Designing a minibinder against a COQ10 START domain protein

The target is the coenzyme Q-binding protein COQ10 START domain-containing protein from unclassified Gammaproteobacteria.

Target sequence: MLKNINTKKIVPYSSIQMFELVDNIEDYPKFLPWCVKSFIHSRTNIEVEASLIVGFRGIDKTFSTKNILNKPKKIEIQLLEGPFRSLSGDWTFRDIVNSQSEIELNLSFESSVGPLNHVFENFFEQITKTQVLAFVKRANHLYG

Starting binder sequence: VKERYLRRARELYEEAKENLDPRAADIFREVYEEVRDNLDSMSEEELRRIVTIAAIFYAFLLQ

The two are predicted to dock like this:
């Protein structure tokens, strides 16, 4: 069964500013504690292929993604490799009044039948909130 | 053997209690209890996957 989780936030920055922040994958190790290293394999105006190294206490896991860009409105994310059966997501950015924007992170994943299914759904809920706040904090540092 | 995965799950929960808000930490309590209660029925590969995923999620939840 496919499950969807989203988190949104209004920020005092434009959609272009927030899009560029999220698309700057090479910057992630500077402000995302889980991200040890990032690497861009290829980049065009409409597509980015990247790897992120998630590290914690001697555990390093590579997450490979394919991002489809619709600047400045949307970044679609497809997880190519990782510990989940299917995981995809997108960021959307929508300008509103007074040089503000609404940013939204959506995750879609296939839930499984198992003793920890509800636990993993709860994790994803907390993760989207934490990631949105981390990008907002970075935006405050860069643009504030 | 399998008991090391139970120990790792317990350690993650103890760290989550100390470093994360209570709602996030409670998710790790559920992981620990599930591993504890099903240690014998889960394969070593299942246990490794669960603990690895929990550790990755813990990393994502740190600020």
């Amino acid at each position: 069964m496919l499950k969807n989780i989203n988190t949104k936030k209004i920020v005092p920055y434009s959609s272009i500013q927030m899009f560029e922040l999220v698309d700057n994958i090479e910057d992630y190790p500077k402000f995302l504690p889980w991200c040890v290293k990032s690497f861009i394999h290829s980049r065009t105006n409409i597509e980015v292929e990247a790897s992120l190294i998630v590290g914690f206490r001697g555990i390093d896991k590579t997450f490979s993604t394919k991002n489809i860009l619709n600047k400045p409105k949307k970044i679609e994310i497809q997880l190519l490799e990782g510990p989940f059966r299917s995981l995809s997501g997108d960021w959307t950015f929508r300008d509103i009044v007074n040089s503000q924007s609404e940013i939204e992170l959506n995750l879609s994943f296939e839930s499984s039948v198992g003793p920890l299914n509800h636990v993993f759904e709860n994790f994803f809920e907390q993760i989207t909130k934490t990631q949105v706040l981390a990008f907002v904090k970075r935006a405050n540092h860069l643009y504030g | 053997v399998k008991e090391r995965y139970l120990r790792r799950a317990r350690e993650l929960y103890e760290e989550a209690k100390e470093n994360l808000d209570p709602r996030a930490a409670d998710i790790f309590r559920e992981v620990y209890e599930e591993v504890r209660d099903n240690l014998d029925s889960m394969s070593e590969e299942e246990l490794r996957r669960i603990v690895t995923i929990a550790a990755i999620f813990y990393a994502f939840l740190l600020q």

Every structure and every effect on binding described here is computed rather than measured.

1. The starting binder is the first template, the design that each mutant is built from and compared with. With the binder swaps R8M, D21N and F57W, predicted affinity falls. In the template, F57 on helix 3 sits among target F84, F120, F123, F124 and I127, while binder R8 and D21 only graze the target. Tryptophan may be too bulky for that cluster, but the mutant cannot be placed reliably and no swap is isolated.

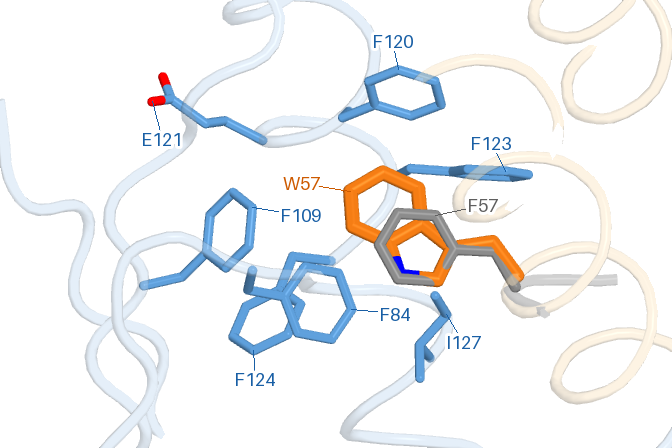
F57W beside target F84, F120, F123, F124 and I127, with the old side chain gray, the new one orange and target residues blue. Only one of the repeated predictions is pictured each time, with dashes for its possible hydrogen bonds; the text goes by what most predictions agree on, which may be fewer bonds.

2. The mutant E15R, F60R, L62V scores far below the template. Beforehand, binder E15 forms a salt bridge with target R57, and binder F60 rests against target W34, V54 and I127. The new binding mode is uncertain, but one arginine would plausibly face a like charge and the other would bring charge into a nonpolar site.

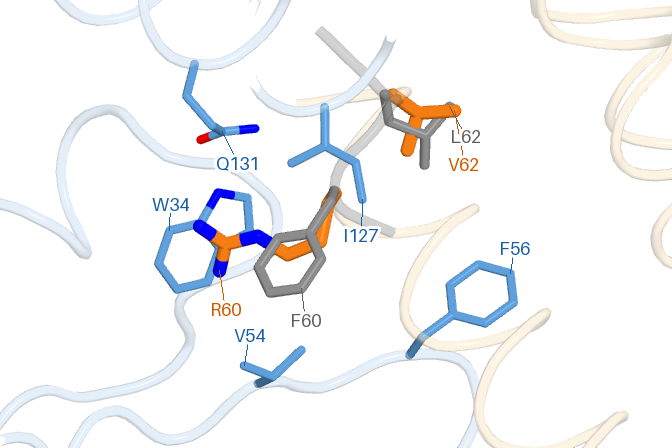
F60R and L62V, laid onto the template's pose, with target W34, V54, F56, I127 and Q131.

3. E30L, on helix 2, leaves predicted affinity about the same. Glutamate and leucine both lie against target V119, and binder F60 adds a contact with target F63. Extra hydrophobicity at position 30 seems to offer little, and the template keeps E30.

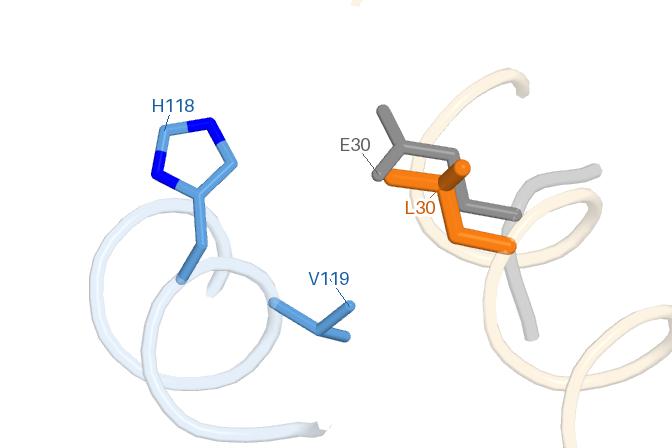
E30L beside target H118 and V119.

4. R8L, E15S and L61K together are disfavored by the calculation. Serine cannot keep the salt bridge to target R57, and lysine replaces a leucine that lies against target F123, Q126 and I127. Either loss could matter, though the model settles on no dependable arrangement.

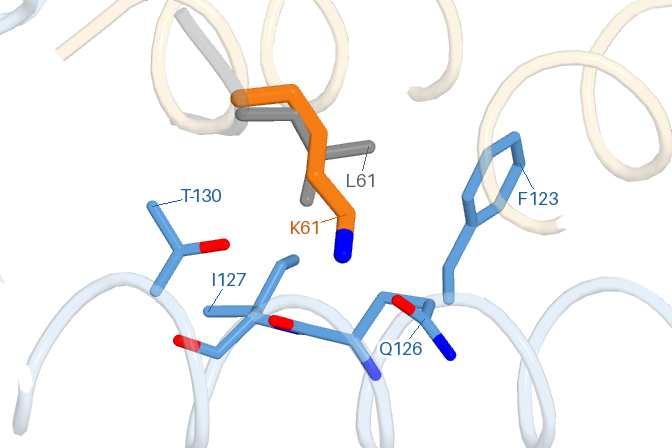
L61K, laid onto the template's pose, with target F123, Q126, I127 and T130.

5. E15D scores level with the template. The shorter acid still reaches from helix 1 to pair with target R57, suggesting that either side-chain length serves. The swap is not adopted here.

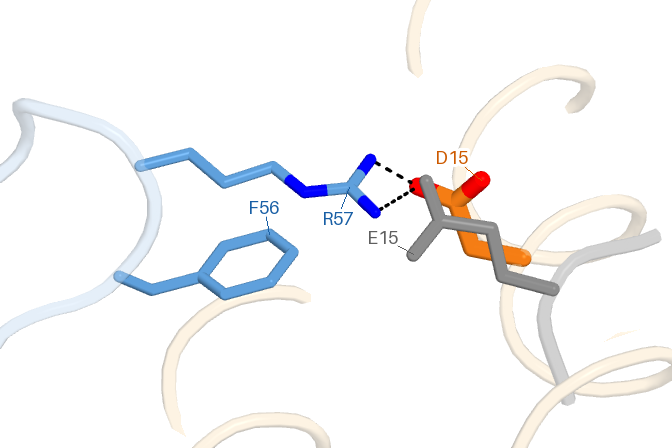
E15D beside target F56 and R57.

6. Predicted affinity falls with L61E and L62K. Binder L61 loses the nonpolar side chain that meets target F123 and I127, whereas binder L62, in the terminal loop, only skims the target. The mutant's placement is unresolved, but this result and mutant 4 both fit the inference that charge suits position 61 poorly.

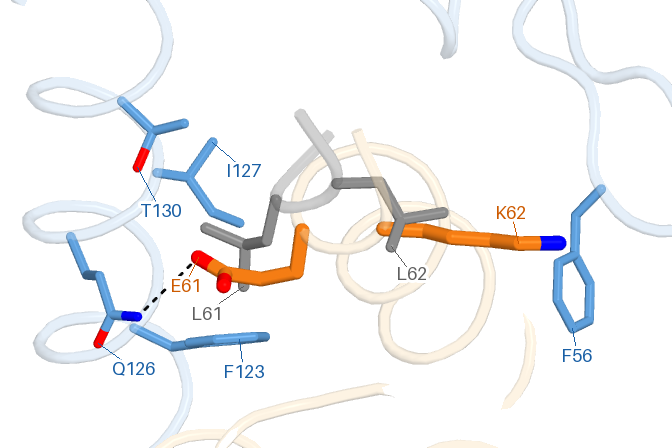
L61E and L62K with target F56, F123, Q126, I127 and T130.

7. The pair I56S and F60Y is strongly disfavored by the calculation. Serine removes most of the side chain that lies against target K61 and F63, and tyrosine adds a hydroxyl to the ring that meets target W34, V54 and I127. Both make helix 3 more polar, a possible cause, but there is no trustworthy complex and their effects cannot be separated.

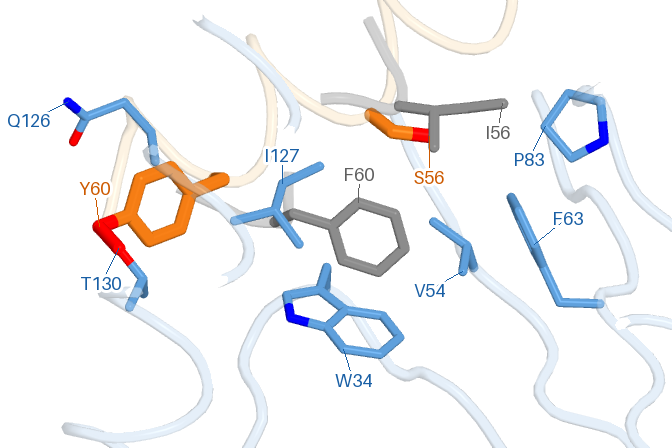
I56S and F60Y with target W34, V54, F63, P83 and I127.

8. With F60D alone, predicted affinity falls steeply. This single swap shows that position 60 matters in its own right. Although the mutant has no clear binding mode, the likely reason is that a small, charged side chain cannot cover target W34, V54 and I127, and is costly to remove from water.

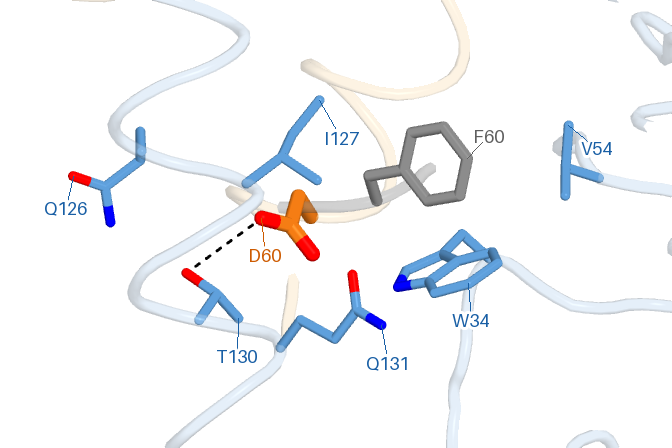
F60D with target W34, V54, I127 and Q131.

9. R8H, E34N and A59V make little difference to predicted affinity. Binder position 8 gives up a marginal contact with target I59, and position 34 loses target L116, while the new valine reaches target W34 as well as F56. These changes may each be small or may cancel. The starting binder remains the template.

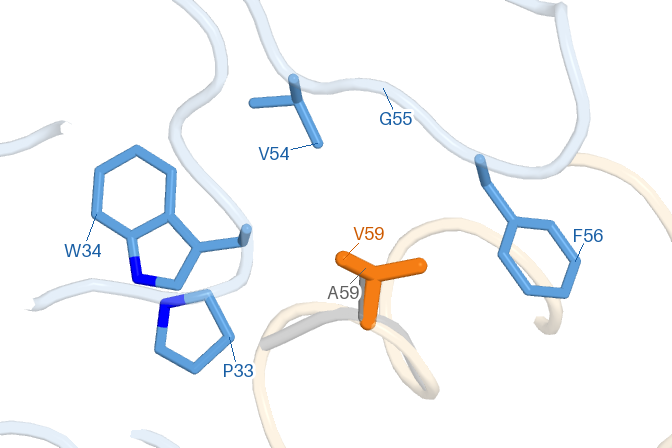
A59V beside target P33, W34, V54 and F56.

10. With N19E and I27L, predicted affinity rises sharply, and this mutant becomes the template. Neither residue at binder position 19 holds a consistent contact here. On helix 2, leucine keeps isoleucine's contacts with target N122 and F123 but trades polar Q126 for nonpolar V119. A better fit, along with leucine's greater helix propensity, could explain the gain, although the two swaps are not tested separately.

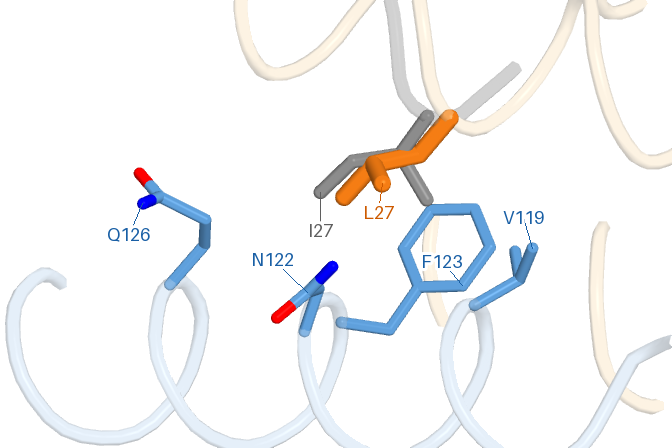
I27L with target V119, N122, F123 and Q126.

11. L27Y scores far below the new template. Like the original isoleucine, tyrosine touches target N122, F123 and Q126 and misses V119. The drop comes even though binder R23 no longer sits near the like charge of target K129. This supports the inference that leucine's size and shape suit this stretch of target helix.

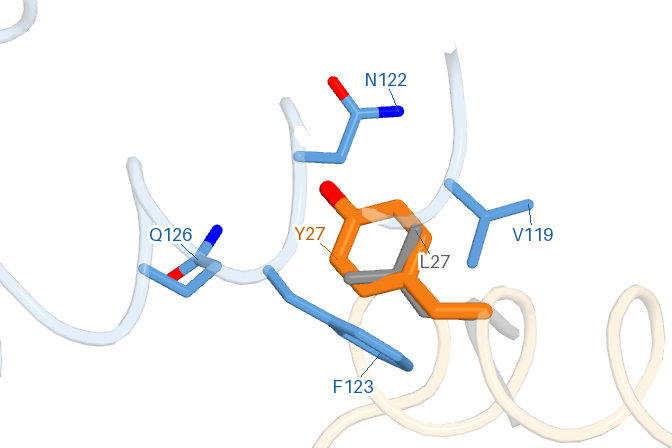
L27Y with target V119, N122, F123 and Q126.

12. M42Y is favored by the calculation and joins the template. Methionine in this binder loop makes no lasting contact, and tyrosine just brushes target P115. Aromatic rings pair well with proline, but so light a touch does not fully explain the gain.

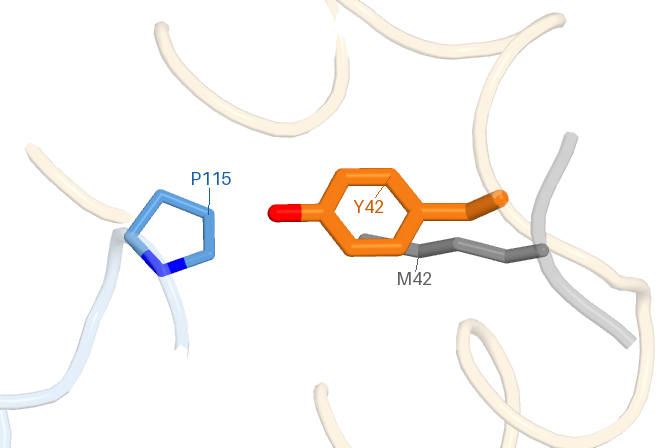
M42Y near target P115.

13. Predicted affinity falls with E34N and Y58A. Asparagine keeps target L116 but loses P115, and alanine still meets target F56, though with much less surface than a ring offers. Among other shifts, binder F60 loses its backbone hydrogen bond to target Q131. Since E34N is tolerated in mutant 9, the missing tyrosine is the likelier cause, but that is unproven.

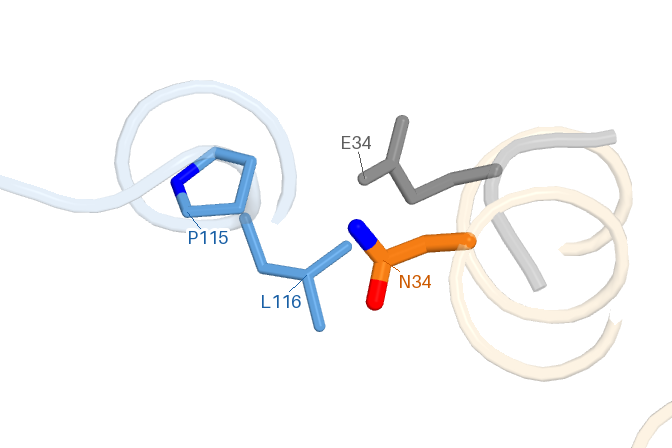
E34N beside target P115 and L116.

14. The mutant E15D, R23E, A54I scores above the template and replaces it. Binder D15 keeps the salt bridge to target R57, which binder E19 now joins. R23E removes a positive charge near target K129 and adds a hydrogen bond to target Q126. Isoleucine at 54 reaches target F123, which alanine does not. E15D alone is neutral in mutant 5, so the charge reversal, the added nonpolar contact or both probably account for the gain.

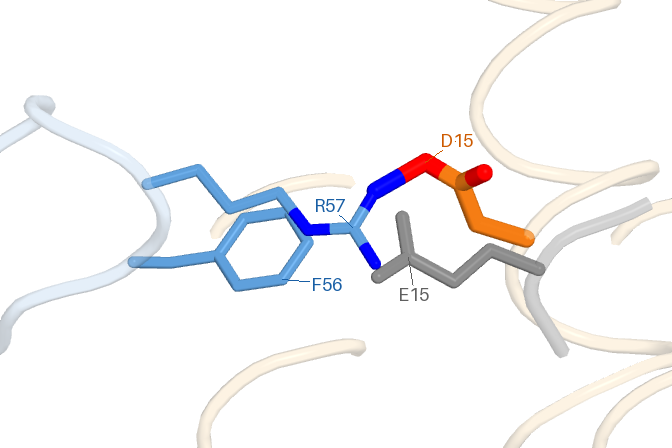
E15D with target F56 and R57.

15. F28E is disfavored by the calculation. Both side chains touch target F123, so the difference presumably lies in their chemistry: a contact between two aromatic rings gives way to a carboxylate beside a nonpolar surface. The binder's own helix packing might also suffer.

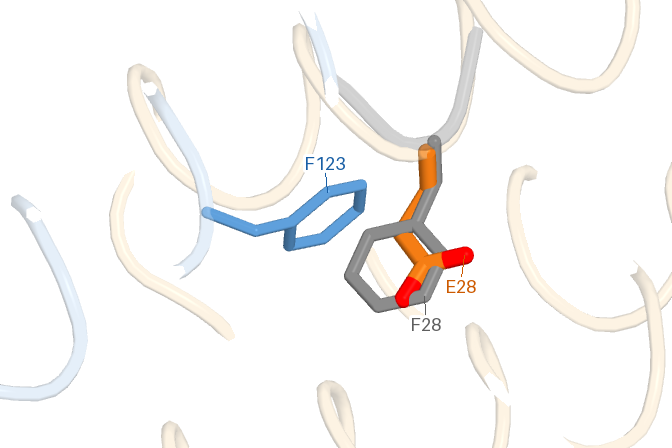
F28E beside target F123.

16. A55L with F60Y scores below the template. Leucine gains contact with target F56 and I59, while tyrosine keeps target W34, I127 and the backbone bond to Q131 but loses V54. Binder E19 and L62 also part from target R57 and P33, respectively. Both mutants containing F60Y fare poorly, hinting that the hydroxyl is unwelcome, though neither isolates it.

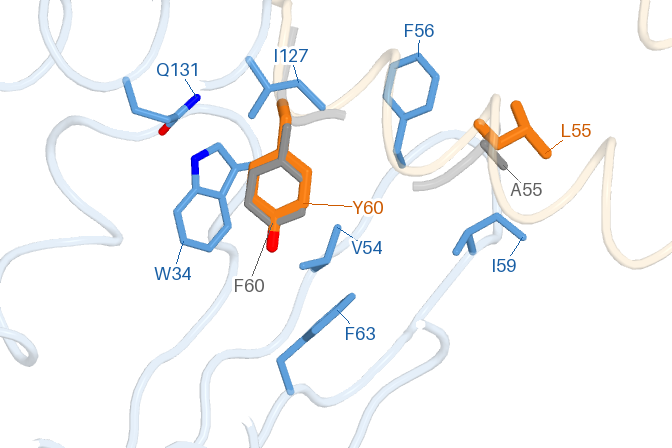
A55L and F60Y with target W34, V54, F56, I59 and I127.

17. Predicted affinity holds steady with E19N, I53L and A55G, and the template is kept. Leucine meets target F84 and F120 just as isoleucine does, and glycine, like alanine, only grazes target F56. The salt bridge from binder E19 to target R57 disappears, so it may be dispensable while binder D15 is present.

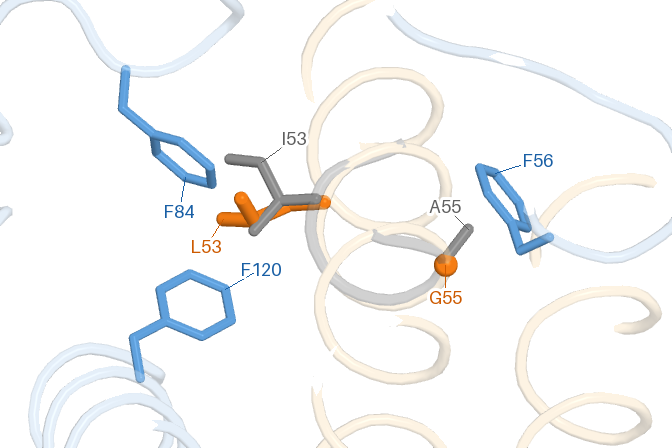
I53L and A55G with target F56, F84 and F120.

18. L20F with I53L scores about even with the template and is not carried forward. Binder position 20, in a loop, makes no persistent contact either way, and leucine at 53 again meets target F84 and F120. Binder A55 settles against target F56, while binder E19, V31 and A59 each lose a contact, with no evident net cost.

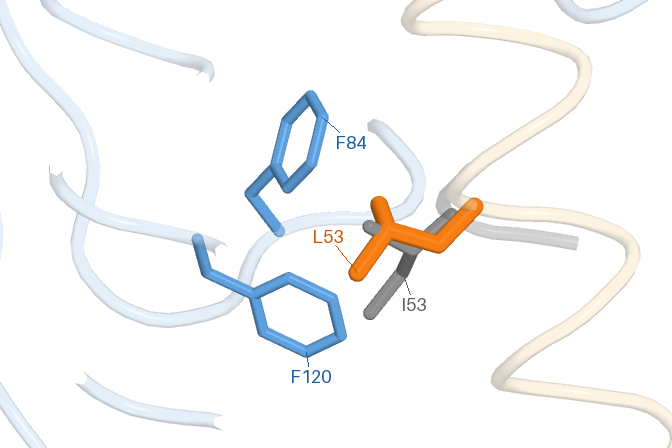
I53L beside target F84 and F120.

The best design overall is mutant 14, which scores far above the starting binder and has a confidently predicted interface. It carries E15D, N19E, R23E, I27L, M42Y and A54I.

Final binder sequence: VKERYLRRARELYEDAKEELDPEAADLFREVYEEVRDNLDSYSEEELRRIVTIIAIFYAFLLQ

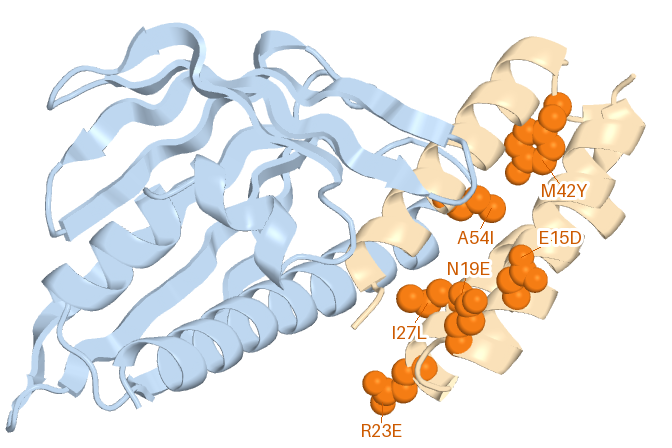
The whole final complex, with the target pale blue, the binder pale orange and the side chains that differ from the start as orange spheres.

The predictions favor a binder with a broad nonpolar face on helices 2 and 3. The clearest preferences, each backed by a single swap, are phenylalanine at 60 against target W34, V54 and I127, leucine at 27 against target V119, N122 and F123, and phenylalanine at 28 against target F123. Tyrosine at loop position 42 also helps, for less obvious reasons. Combined swaps suggest keeping binder F57 in the target's phenylalanine cluster, an aromatic ring at 58 beside target F56, and aliphatic side chains at 54, 56 and 61. Position 53 appears to accept isoleucine or leucine.

Around that face, the predictions are consistent with an acid of either length at binder position 15, paired with target R57, and glutamate in place of arginine at 23, near target Q126 and K129. They argue against acids at binder positions 28 and 60 and tyrosine at 27. With less certainty, they also discourage charge at 61, arginine or tyrosine at 60, serine at 56 and tryptophan at 57.